Changing a minibinder against ribosomal protein bL17

The target is large ribosomal subunit protein bL17 from Lachnospira eligens.

Target sequence: MAKYRKLGRTSSQRKALLRSQVTALIENGKIVTTEARAKEVKKMAEKLITLAVKEKDNFETVKVSAKVPKKDAEGKRVKEVVDGKKVTVYETVEKEIKKDLPSRLHARKQMDKVLYTVTEVPTAAAGKKKNTKTVDLTNKLFDEIAPKYAGRQGGYTRIVKIGLRKGDAAMEVLLELV

Starting binder, a 77-residue minibinder: ESLKEILERLAEETDNPDIKQEARRLIRILEIVEEALEEDDDDDDDDEDDKLADKVYQAVFNRYQILLYLYEEEQSQ

Computed backbone of the complex, before any changes:
């Protein structure tokens, strides 16, 4: 009987698992996993953090225009009556956006090869406050994580042993950002 | 120029169906955020909405930069 395992397919499943665990580590700051997996995830995550620390400031600020609902002093949307109907008043504002210089964009592309970066926006039906997720994990690396480690050479994560799992007795560990 | 207009131009100019599809997806994300900002609720959480919208604009711009790089790389080959 042929085995179900093939090197290429096993490699793809392993890669997907490791990518999801690196993604969870960056998103949540910690994960619980087996010691063997934690060692692999640690290597992958620290490479990304090294890139982010190196490139965190390599951007320029640009402006893009946007139409947004106008707000009064209480933060309520301004409305006016047009043809007997209330309509929302809009204004054009300029929003500041970071534009990557070439080396920072290259680093972002490398992060995308590892991270499952998801841009999710709550639907109007669910309300704006529910199911909010980190919109861009690469920006979390550059703007939130990397500044903590400026001036640090490696050692961005640590493994803390928890104990043996019941059933298979694999060593369970906490992998966390320092 | 708005980020939506920039993405619309990219979607029109590219012959690459993957770039075209992704640019249109990003446009839909911007439209969803704009619709969510129009929704009136009785809570004082408009500051959270503004911060979420800013994060979305930046995330869409990040994806646009990658799409533009891919588009320009194809034009140079």
């Amino acid at each position: 009987m042929a085995k179900y395992r093939k090197l290429g397919r096993t490699s793809s499943q392993r890669k997907a698992l490791l990518r999801s665990q690196v993604t969870a580590l960056i998103e949540n700051g910690k994960i619980v996993t087996t010691e063997a997996r934690a060692k692999e995830v640690k290597k992958m995550a620290e490479k990304l953090i090294t890139l982010a620390v190196k490139e965190k400031d390599n951007f320029e600020t640009v402006k893009v225009s946007a139409k947004v609902p106008k707000k009064d002093a209480e933060g309520k949307r301004v409305k006016e009556v047009v043809d007997g109907k209330k309509v929302t008043v809009y204004e054009t504002v300029e929003k500041e956006i970071k534009k990557d210089l070439p080396s920072r964009l290259h680093a972002r592309k490398q992060m995308d090869k590892v991270l499952y970066t998801v841009t999710e926006v709550p639907t109007a039906a669910a309300g704006k406050k529910k199911n909010t997720k980190t919109v861009d994990l690469t920006n979390k690396l550059f703007d939130e994580i990397a500044p903590k480690y400026a001036g640090r050479q490696g050692g961005y994560t640590r493994i803390v042993k928890i104990g043996l799992r019941k059933g298979d007795a694999a060593m369970e560990v906490l992998l966390e950002l320092v | 120029e708005s980020l939506k207009e920039i993405l619309e131009r990219l979607a029109e100019e590219t012959d690459n169906p993957d770039i075209k599809q992704e640019a249109r997806r990003l446009i839909r994300i911007l439209e969803i955020v704009e619709e969510a900002l129009e929704e009136d609720d009785d809570d004082d959480d408009d500051d959270e909405d503004d911060k979420l919208a800013d994060k979305v604009y930046q995330a869409v711009f990040n994806r646009y930069q990658i799409l533009l790089y891919l588009y320009e790389e194809e034009q140079s080959q």

All structures and effects described here come from prediction rather than measurement, and real binding may differ.

Step 1. The changes are D41S, L52Y, K55V and N62H. Binder Asp41 has no stable contact, Leu52 rests on target Pro122, and Lys55 grazes target Val135. Binder Asn62 lies against target Arg108 and hydrogen-bonds to Asp136 and Asn139. In silico, the set should leave affinity about the same, so the starting sequence remains the working design. Ser41 and Tyr52 only brush the target, and Val55 is free of it. His62 hydrogen-bonds to target Arg108, Asn139 and the Lys98 backbone, which suggests that histidine can stand in for asparagine in this polar site.

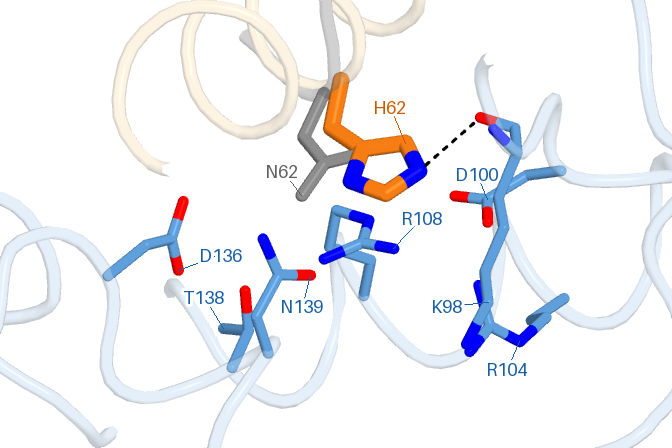
N62H near target Lys98, Arg108, Asp136 and Asn139, with the old side chain gray, the new one orange and target residues blue. In every panel, a dashed line is a polar contact in that particular model; the text goes by what most predictions agree on, which may be fewer bonds.

Step 2. Here L3Q and D41Y are examined. Binder Leu3, in the first helix, grazes target Ser65, while loop residue Asp41 has no regular partner. Predicted binding is greatly diminished, and the pair is dropped. Gln3 lies against target Val64 and Tyr41 just reaches target Arg77. These contacts do not explain the loss, though a polar residue at position 3 may weaken the binder's own helix packing.

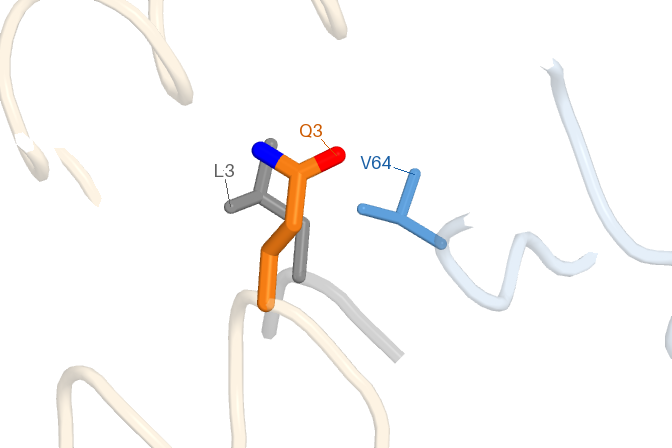
L3Q beside target Val64.

Step 3. Next come I29G and D44E. Binder Ile29, in the second helix, sits on target Thr119, and Asp44 makes no lasting contact. The variant is predicted to be about as good a binder as the working design, which stays. Gly29 barely reaches target Val121 and Pro122, and Glu44 remains unengaged. The binder shifts so that its Ile32 takes over from Leu52 on target Pro122, perhaps compensating for the missing side chain.

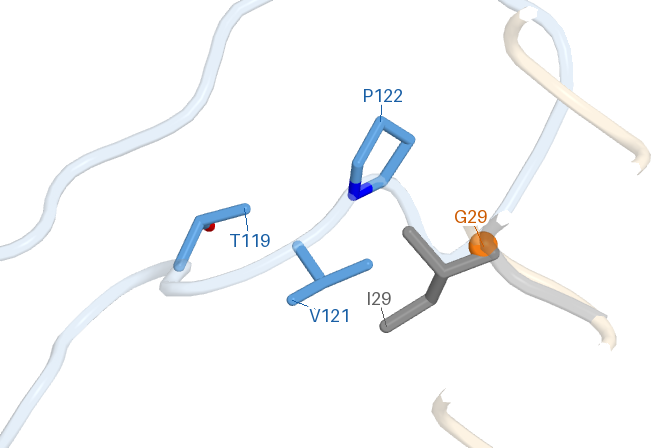
I29G with target Thr119, Val121 and Pro122.

Step 4. L52T and Q65H both fall in the third helix. Binder Leu52 contacts target Pro122, while Gln65 lies along target Lys99 and Asp100, hydrogen-bonding to the latter's side chain and backbone. In this variant, the modelled association is about as strong as before, and neither change is kept. Thr52 still covers Pro122. His65 loses the hydrogen bonds but adds target Leu105 to its packing, possibly an even trade.

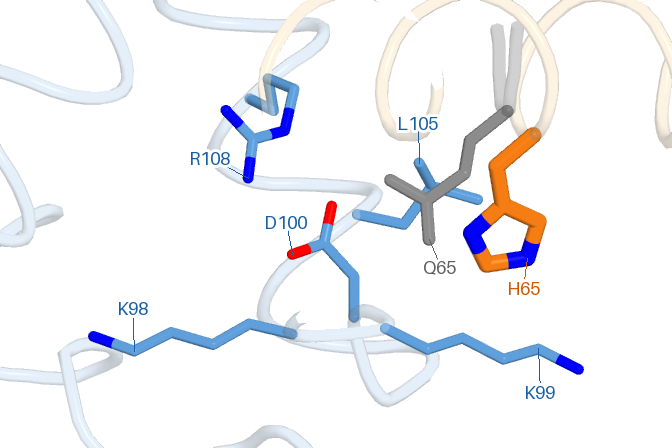
Q65H among target Lys99, Asp100 and Leu105.

Step 5. This step combines I29N, E39V, D43E and N62D. Binder Ile29 rests on target Thr119, Glu39 skims target Arg77, Ala124 and Lys128, and Asp43 is unengaged. Binder Asn62 bridges target Asp136 and Asn139 beside Arg108. In silico, the changes should lower affinity, and they are discarded. Asn29 barely meets the target, and Val39 and Glu43 have no stable partners. Asp62 forms a salt bridge with target Arg108 but sits close to target Asp100 and Asp136, where repulsion may outweigh that gain.

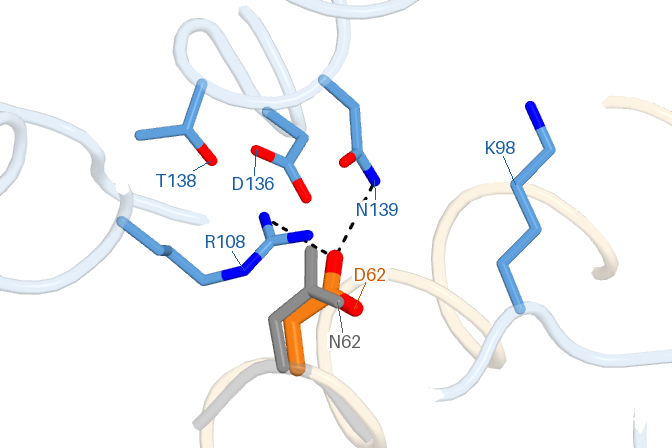
N62D with target Arg108, Asp136 and Asn139.

Step 6. Here the changes are D45E, R63F, Q65F and Y69E. Binder Asp45 and Arg63 form salt bridges with target Lys129 and Asp112, respectively. Binder Gln65 hydrogen-bonds to target Asp100, and Tyr69 to target Lys109. Computed binding falls sharply, so the working design stands. Glu69 pairs with Lys109, but Glu45 merely rests against Lys129. Phe63 lies on target Val118 and Phe65 on target Lys99. Neither ring can offer charge or hydrogen bonds to the nearby aspartates, a plausible source of the loss.

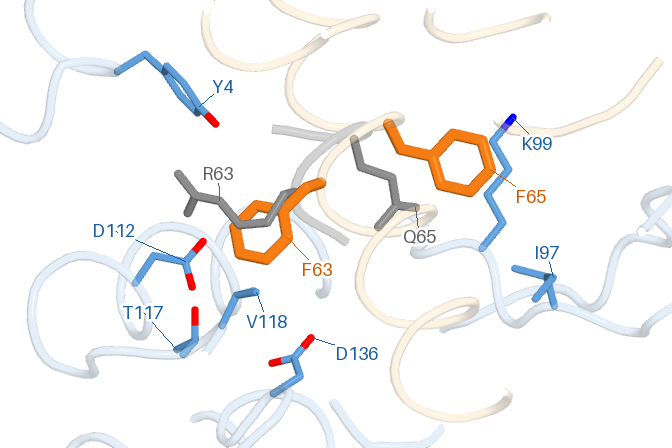
Q65F and R63F with target Lys99, Asp112, Val118 and Asp136.

Step 7. The set is E1L, E39D, D54N and F61A. Binder Glu1 makes backbone hydrogen bonds with target Ser65, and Glu39 touches the target only lightly. Binder Asp54 pairs with target Lys95, and Phe61 lies across target Ile97 and Lys99. The variant is predicted to be a far worse binder and is set aside. No reliable placement emerges, so new contacts cannot be read. Removing the ring at position 61 probably uncovers a nonpolar patch, though losing the charge at 54 could also matter.

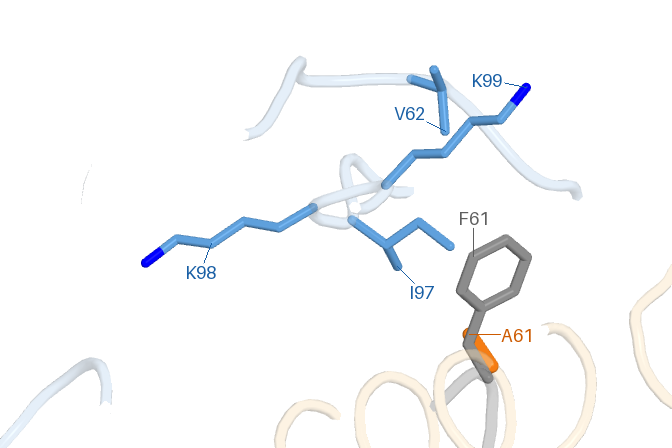
F61A with target Val62, Ile97, Lys98 and Lys99.

Step 8. R25E, I29F, Q58K and A59P go in together. Binder Arg25 grazes target Thr119 and Ile29 rests on it. Binder Gln58 hydrogen-bonds to the backbone of target Lys98, and Ala59 sits against target Asp136. The modelled association is much weaker, and the set is rejected. Again the binder cannot be placed with confidence. Proline may disrupt the third helix, and Lys58 would bring positive charge to a lysine-rich strand, but the effects cannot be separated.

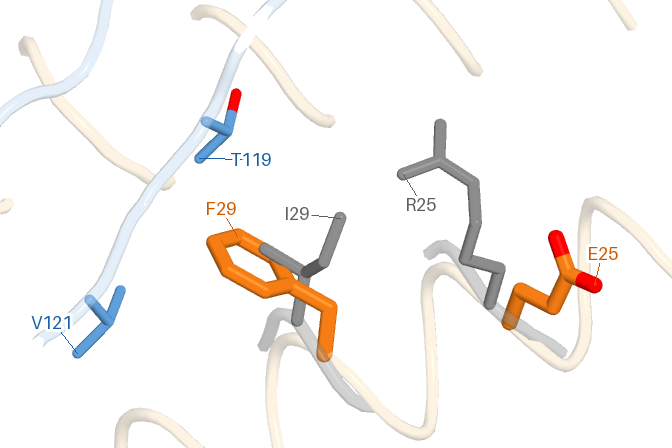
I29F and R25E near target Thr119 and Val121.

Step 9. The changes are E39K, L52K, N62V and I66V. Binder Glu39 is peripheral, Leu52 covers target Pro122, Asn62 bonds to target Asp136 and Asn139, and Ile66 lies on target Arg108 and Lys109. In silico, these should lower affinity substantially, and none is retained. Lys39 finds no partner and Lys52 rests on target Thr132. Val62 still touches Arg108 but its side chain cannot hydrogen-bond, while the shorter Val66 only skims its neighbours. Both probably loosen the third helix's hold.

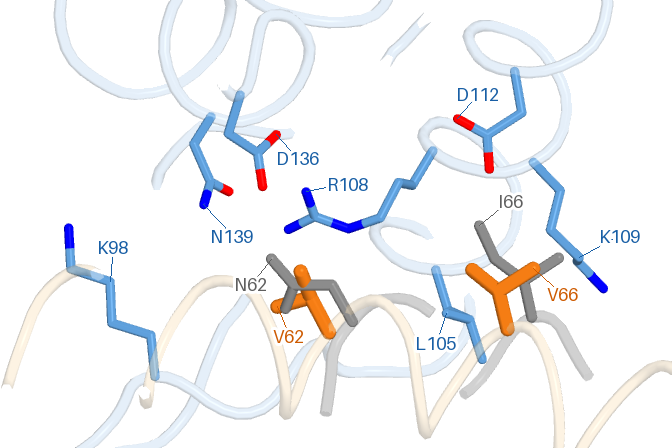
N62V and I66V with target Leu105, Arg108, Lys109, Asp136 and Asn139.

Step 10. Here D47Q and D49L are examined, at the start of the third helix. Binder Asp47 has no steady contact, while Asp49 makes a salt bridge with target Lys128. Predicted binding is enhanced, and this variant becomes the working design. Gln47 remains free and Leu49 only brushes target Arg77. The gains lie elsewhere: binder Leu37 packs against target Tyr90 and bonds to it through the backbone, and binder Lys55 pairs with target Glu144. Thinning a dense run of acidic residues may let this region settle more favorably.

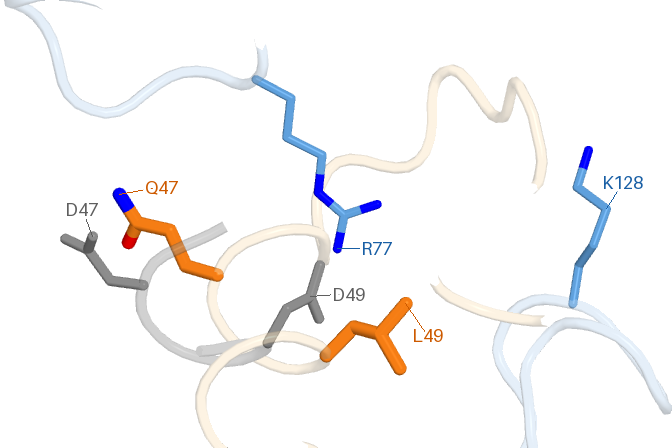
D49L and D47Q with target Arg77 and Lys128.

Step 11. Next are D40S, D50G, D54E and Y69L. Binder Asp40 now grazes target Lys79, Asp50 pairs with target Lys71 and Arg77, and Asp54 with target Lys95. Binder Tyr69 skims target Leu105 and Lys109. The variant is expected to bind about as well as the working design and is not adopted. Ser40 brushes Arg77, Gly50 loses contact, Glu54 barely reaches Lys95, and Leu69 settles on Leu105. Either the lost salt bridges contribute little or the new packing offsets them.

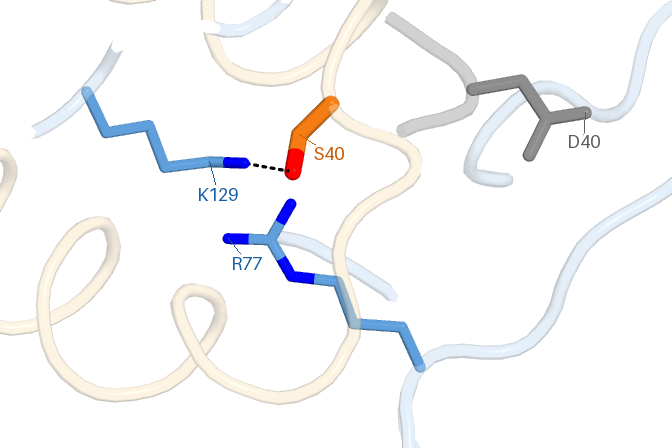
D40S with target Arg77 and Lys129, the old binder superimposed on the new pose.

Step 12. This step makes L52H, F61D, N62L and R63H. Binder Leu52 touches the target lightly around Pro122, and Phe61 covers target Val62, Val64, Ile97 and Lys99. Binder Asn62 hydrogen-bonds to target Lys98, Arg108 and Asn139, while Arg63 pairs with target Asp112 and Asp136. The computed association is far weaker, so the working design is unchanged. No dependable pose is found. The likely trouble is mismatched chemistry, with a charge facing a nonpolar patch, leucine in a polar site, and mostly neutral histidine facing aspartates.

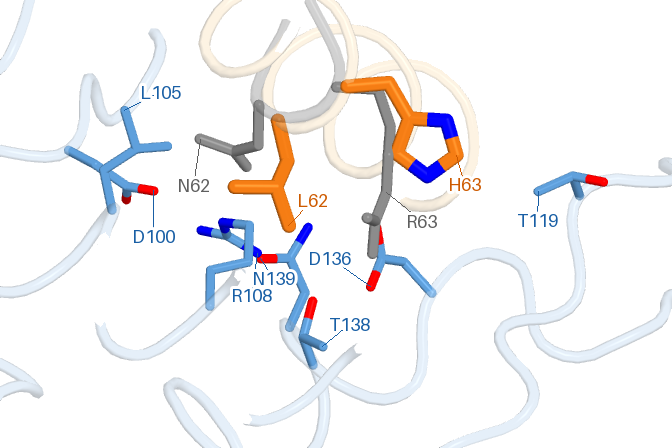
N62L and R63H near target Arg108, Asp136, Thr138 and Asn139, the variant superimposed on the earlier design's pose.

Step 13. The pair is R25L and F61Y. Binder Arg25 just reaches target Thr119, and Phe61 spans target Val62, Val64, Ile97 and Lys99. In silico, the pair should reduce affinity, and it is dropped. Leu25 has no stable contact, and Tyr61 keeps only Ile97 and Lys99. Binder Lys55 also loses target Glu144, and Val56 leaves target Val135. The third helix seems less well seated, although either change could be responsible.

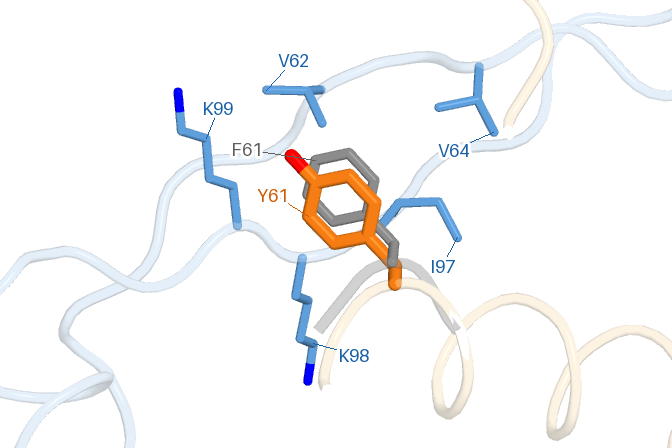
F61Y against target Val62, Val64, Ile97 and Lys99.

Step 14. Here I32R and Y57W are examined. Binder Ile32 rests on target Thr123, and Tyr57 lies against target Ala66 and Lys95. Predicted binding is essentially unaffected, and the working design stays. Arg32 lies on target Val121, while binder Leu37 loses target Tyr90. Trp57 keeps the same partners as tyrosine, suggesting that the site accepts either ring without using the extra bulk.

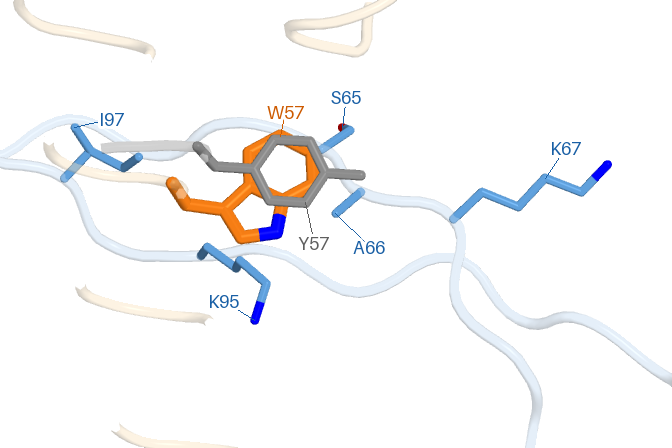
Y57W with target Ala66, Lys67, Lys95 and Ile97.

Step 15. The changes are D54E and Q65E. Binder Asp54 pairs with target Lys95. Binder Gln65 lies along target Lys99, Asp100 and Leu105 and bonds to the Asp100 backbone. The variant is predicted to bind about as well as the working design and is not carried forward. Glu54 again barely reaches Lys95. Glu65 preserves the backbone bond despite facing Asp100's negative charge, which neighbouring Lys99 may soften.

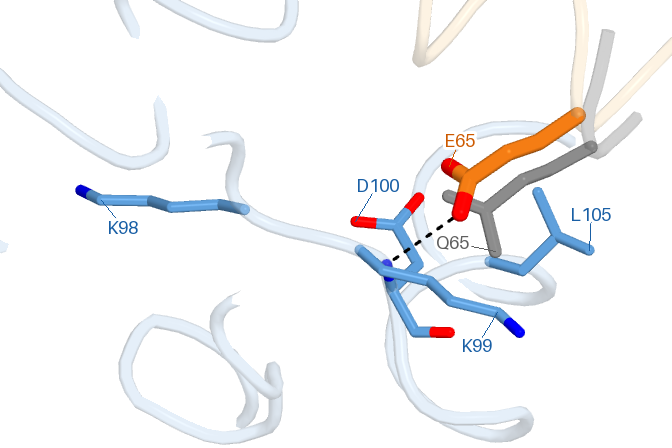
Q65E with target Lys99, Asp100 and Leu105.

Step 16. This set comprises L3I, E38G, F61Y and Y64M. Binder Leu3 grazes target Ser65, and Glu38 pairs with target Lys67 and rests on Tyr90. Binder Phe61 covers the target patch around Val64 and Ile97, while Tyr64 is unengaged. The modelled association is stronger, and the variant becomes the working design. Ile3 and Tyr61 both meet target Val64, with Tyr61 retaining Ile97 and Lys99. Gly38 makes a backbone bond to target Thr88, binder Glu34 makes one to Tyr90, and Met64 stays free. Joint coverage of Val64 or a more flexible backbone at 38 may help. Since F61Y also appeared in step 13, tyrosine alone cannot be credited.

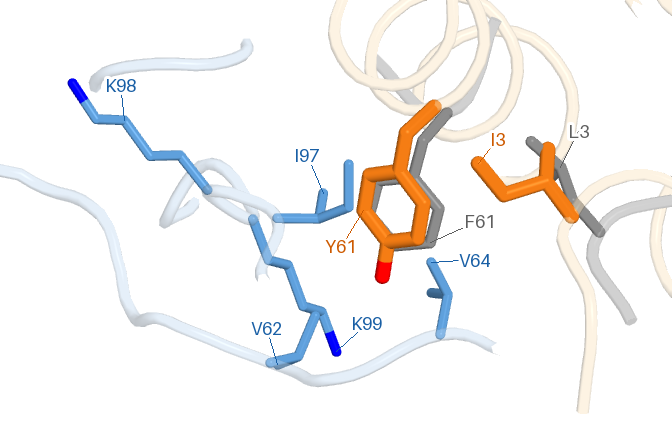
F61Y and L3I with target Val62, Val64, Ile97 and Lys99.

Step 17. D40Q is paired with Y61E. Binder Asp40 skims target Arg77 and Lys79, and Tyr61 lies across target Val64, Ile97 and Lys99. In silico, the pair should lower affinity markedly, and it is rejected. Gln40 gains packing and a backbone bond with Arg77, but Glu61 retains only Ile97. Binder Asn62 also loses its bonds to target Lys98 and Arg108. As in steps 7 and 12, removing the aromatic ring is a likely cause.

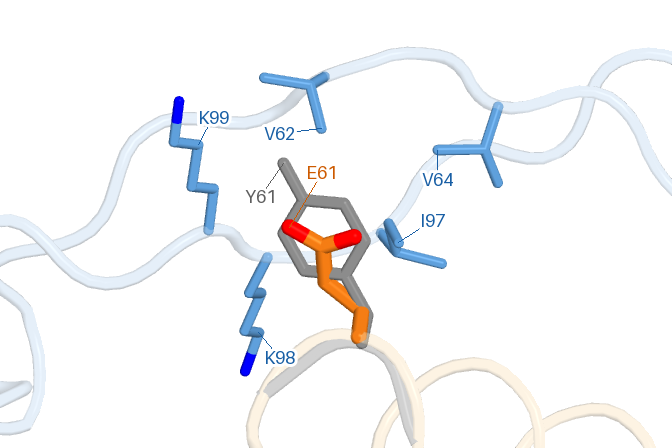
Y61E with target Val62, Val64, Ile97 and Lys99.

The best design overall comes from step 16. It carries L3I, E38G, D47Q, D49L, F61Y and Y64M, has a confidently modelled interface, and is predicted to bind better than the starting design.

Final sequence: ESIKEILERLAEETDNPDIKQEARRLIRILEIVEEALGEDDDDDDDQELDKLADKVYQAVYNRMQILLYLYEEEQSQ

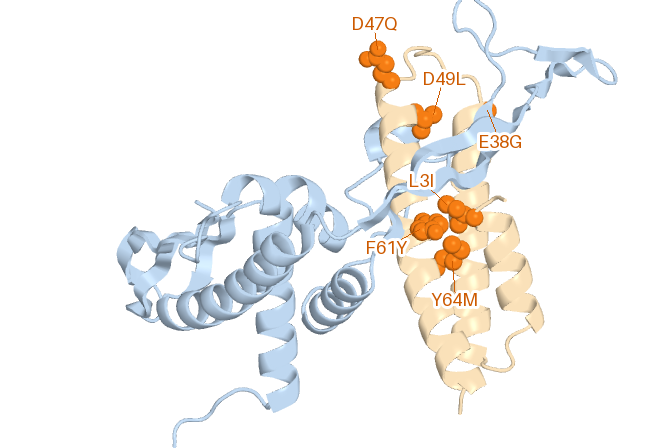
The final complex, with the target pale blue, the binder pale orange and side chains that differ from the start as orange spheres.

The predictions favor a binder that holds this target mainly through its third helix, although every change came in combination and individual roles are inferred. Binder position 61 wants an aromatic ring over target Val64, Ile97 and Lys99. Position 62 suits a neutral hydrogen-bonding residue, asparagine or histidine, near target Arg108 and Asn139. Arginine at 63 complements target Asp112 and Asp136, and isoleucine at 66 lies against target Leu105, Arg108 and Lys109. Position 57 accepts tyrosine or tryptophan, and 65 tolerates glutamine, histidine or glutamate. The best design also retains binder Val56 on target Val135, Gln58 at the target Lys98 backbone, and Ala59 against target Asp136.

Around this core, the predictions favor a nonpolar residue at binder position 3, backbone contacts from the end of the second helix to target Thr88 and Tyr90, and less acidity at binder positions 47 and 49. They argue against small or acidic residues at 61, nonpolar or acidic ones at 62, loss of arginine at 63, and proline within the third helix. Although the target is rich in lysine and arginine, an acidic side chain is no sure gain, and both predicted improvements came with acidic residues removed.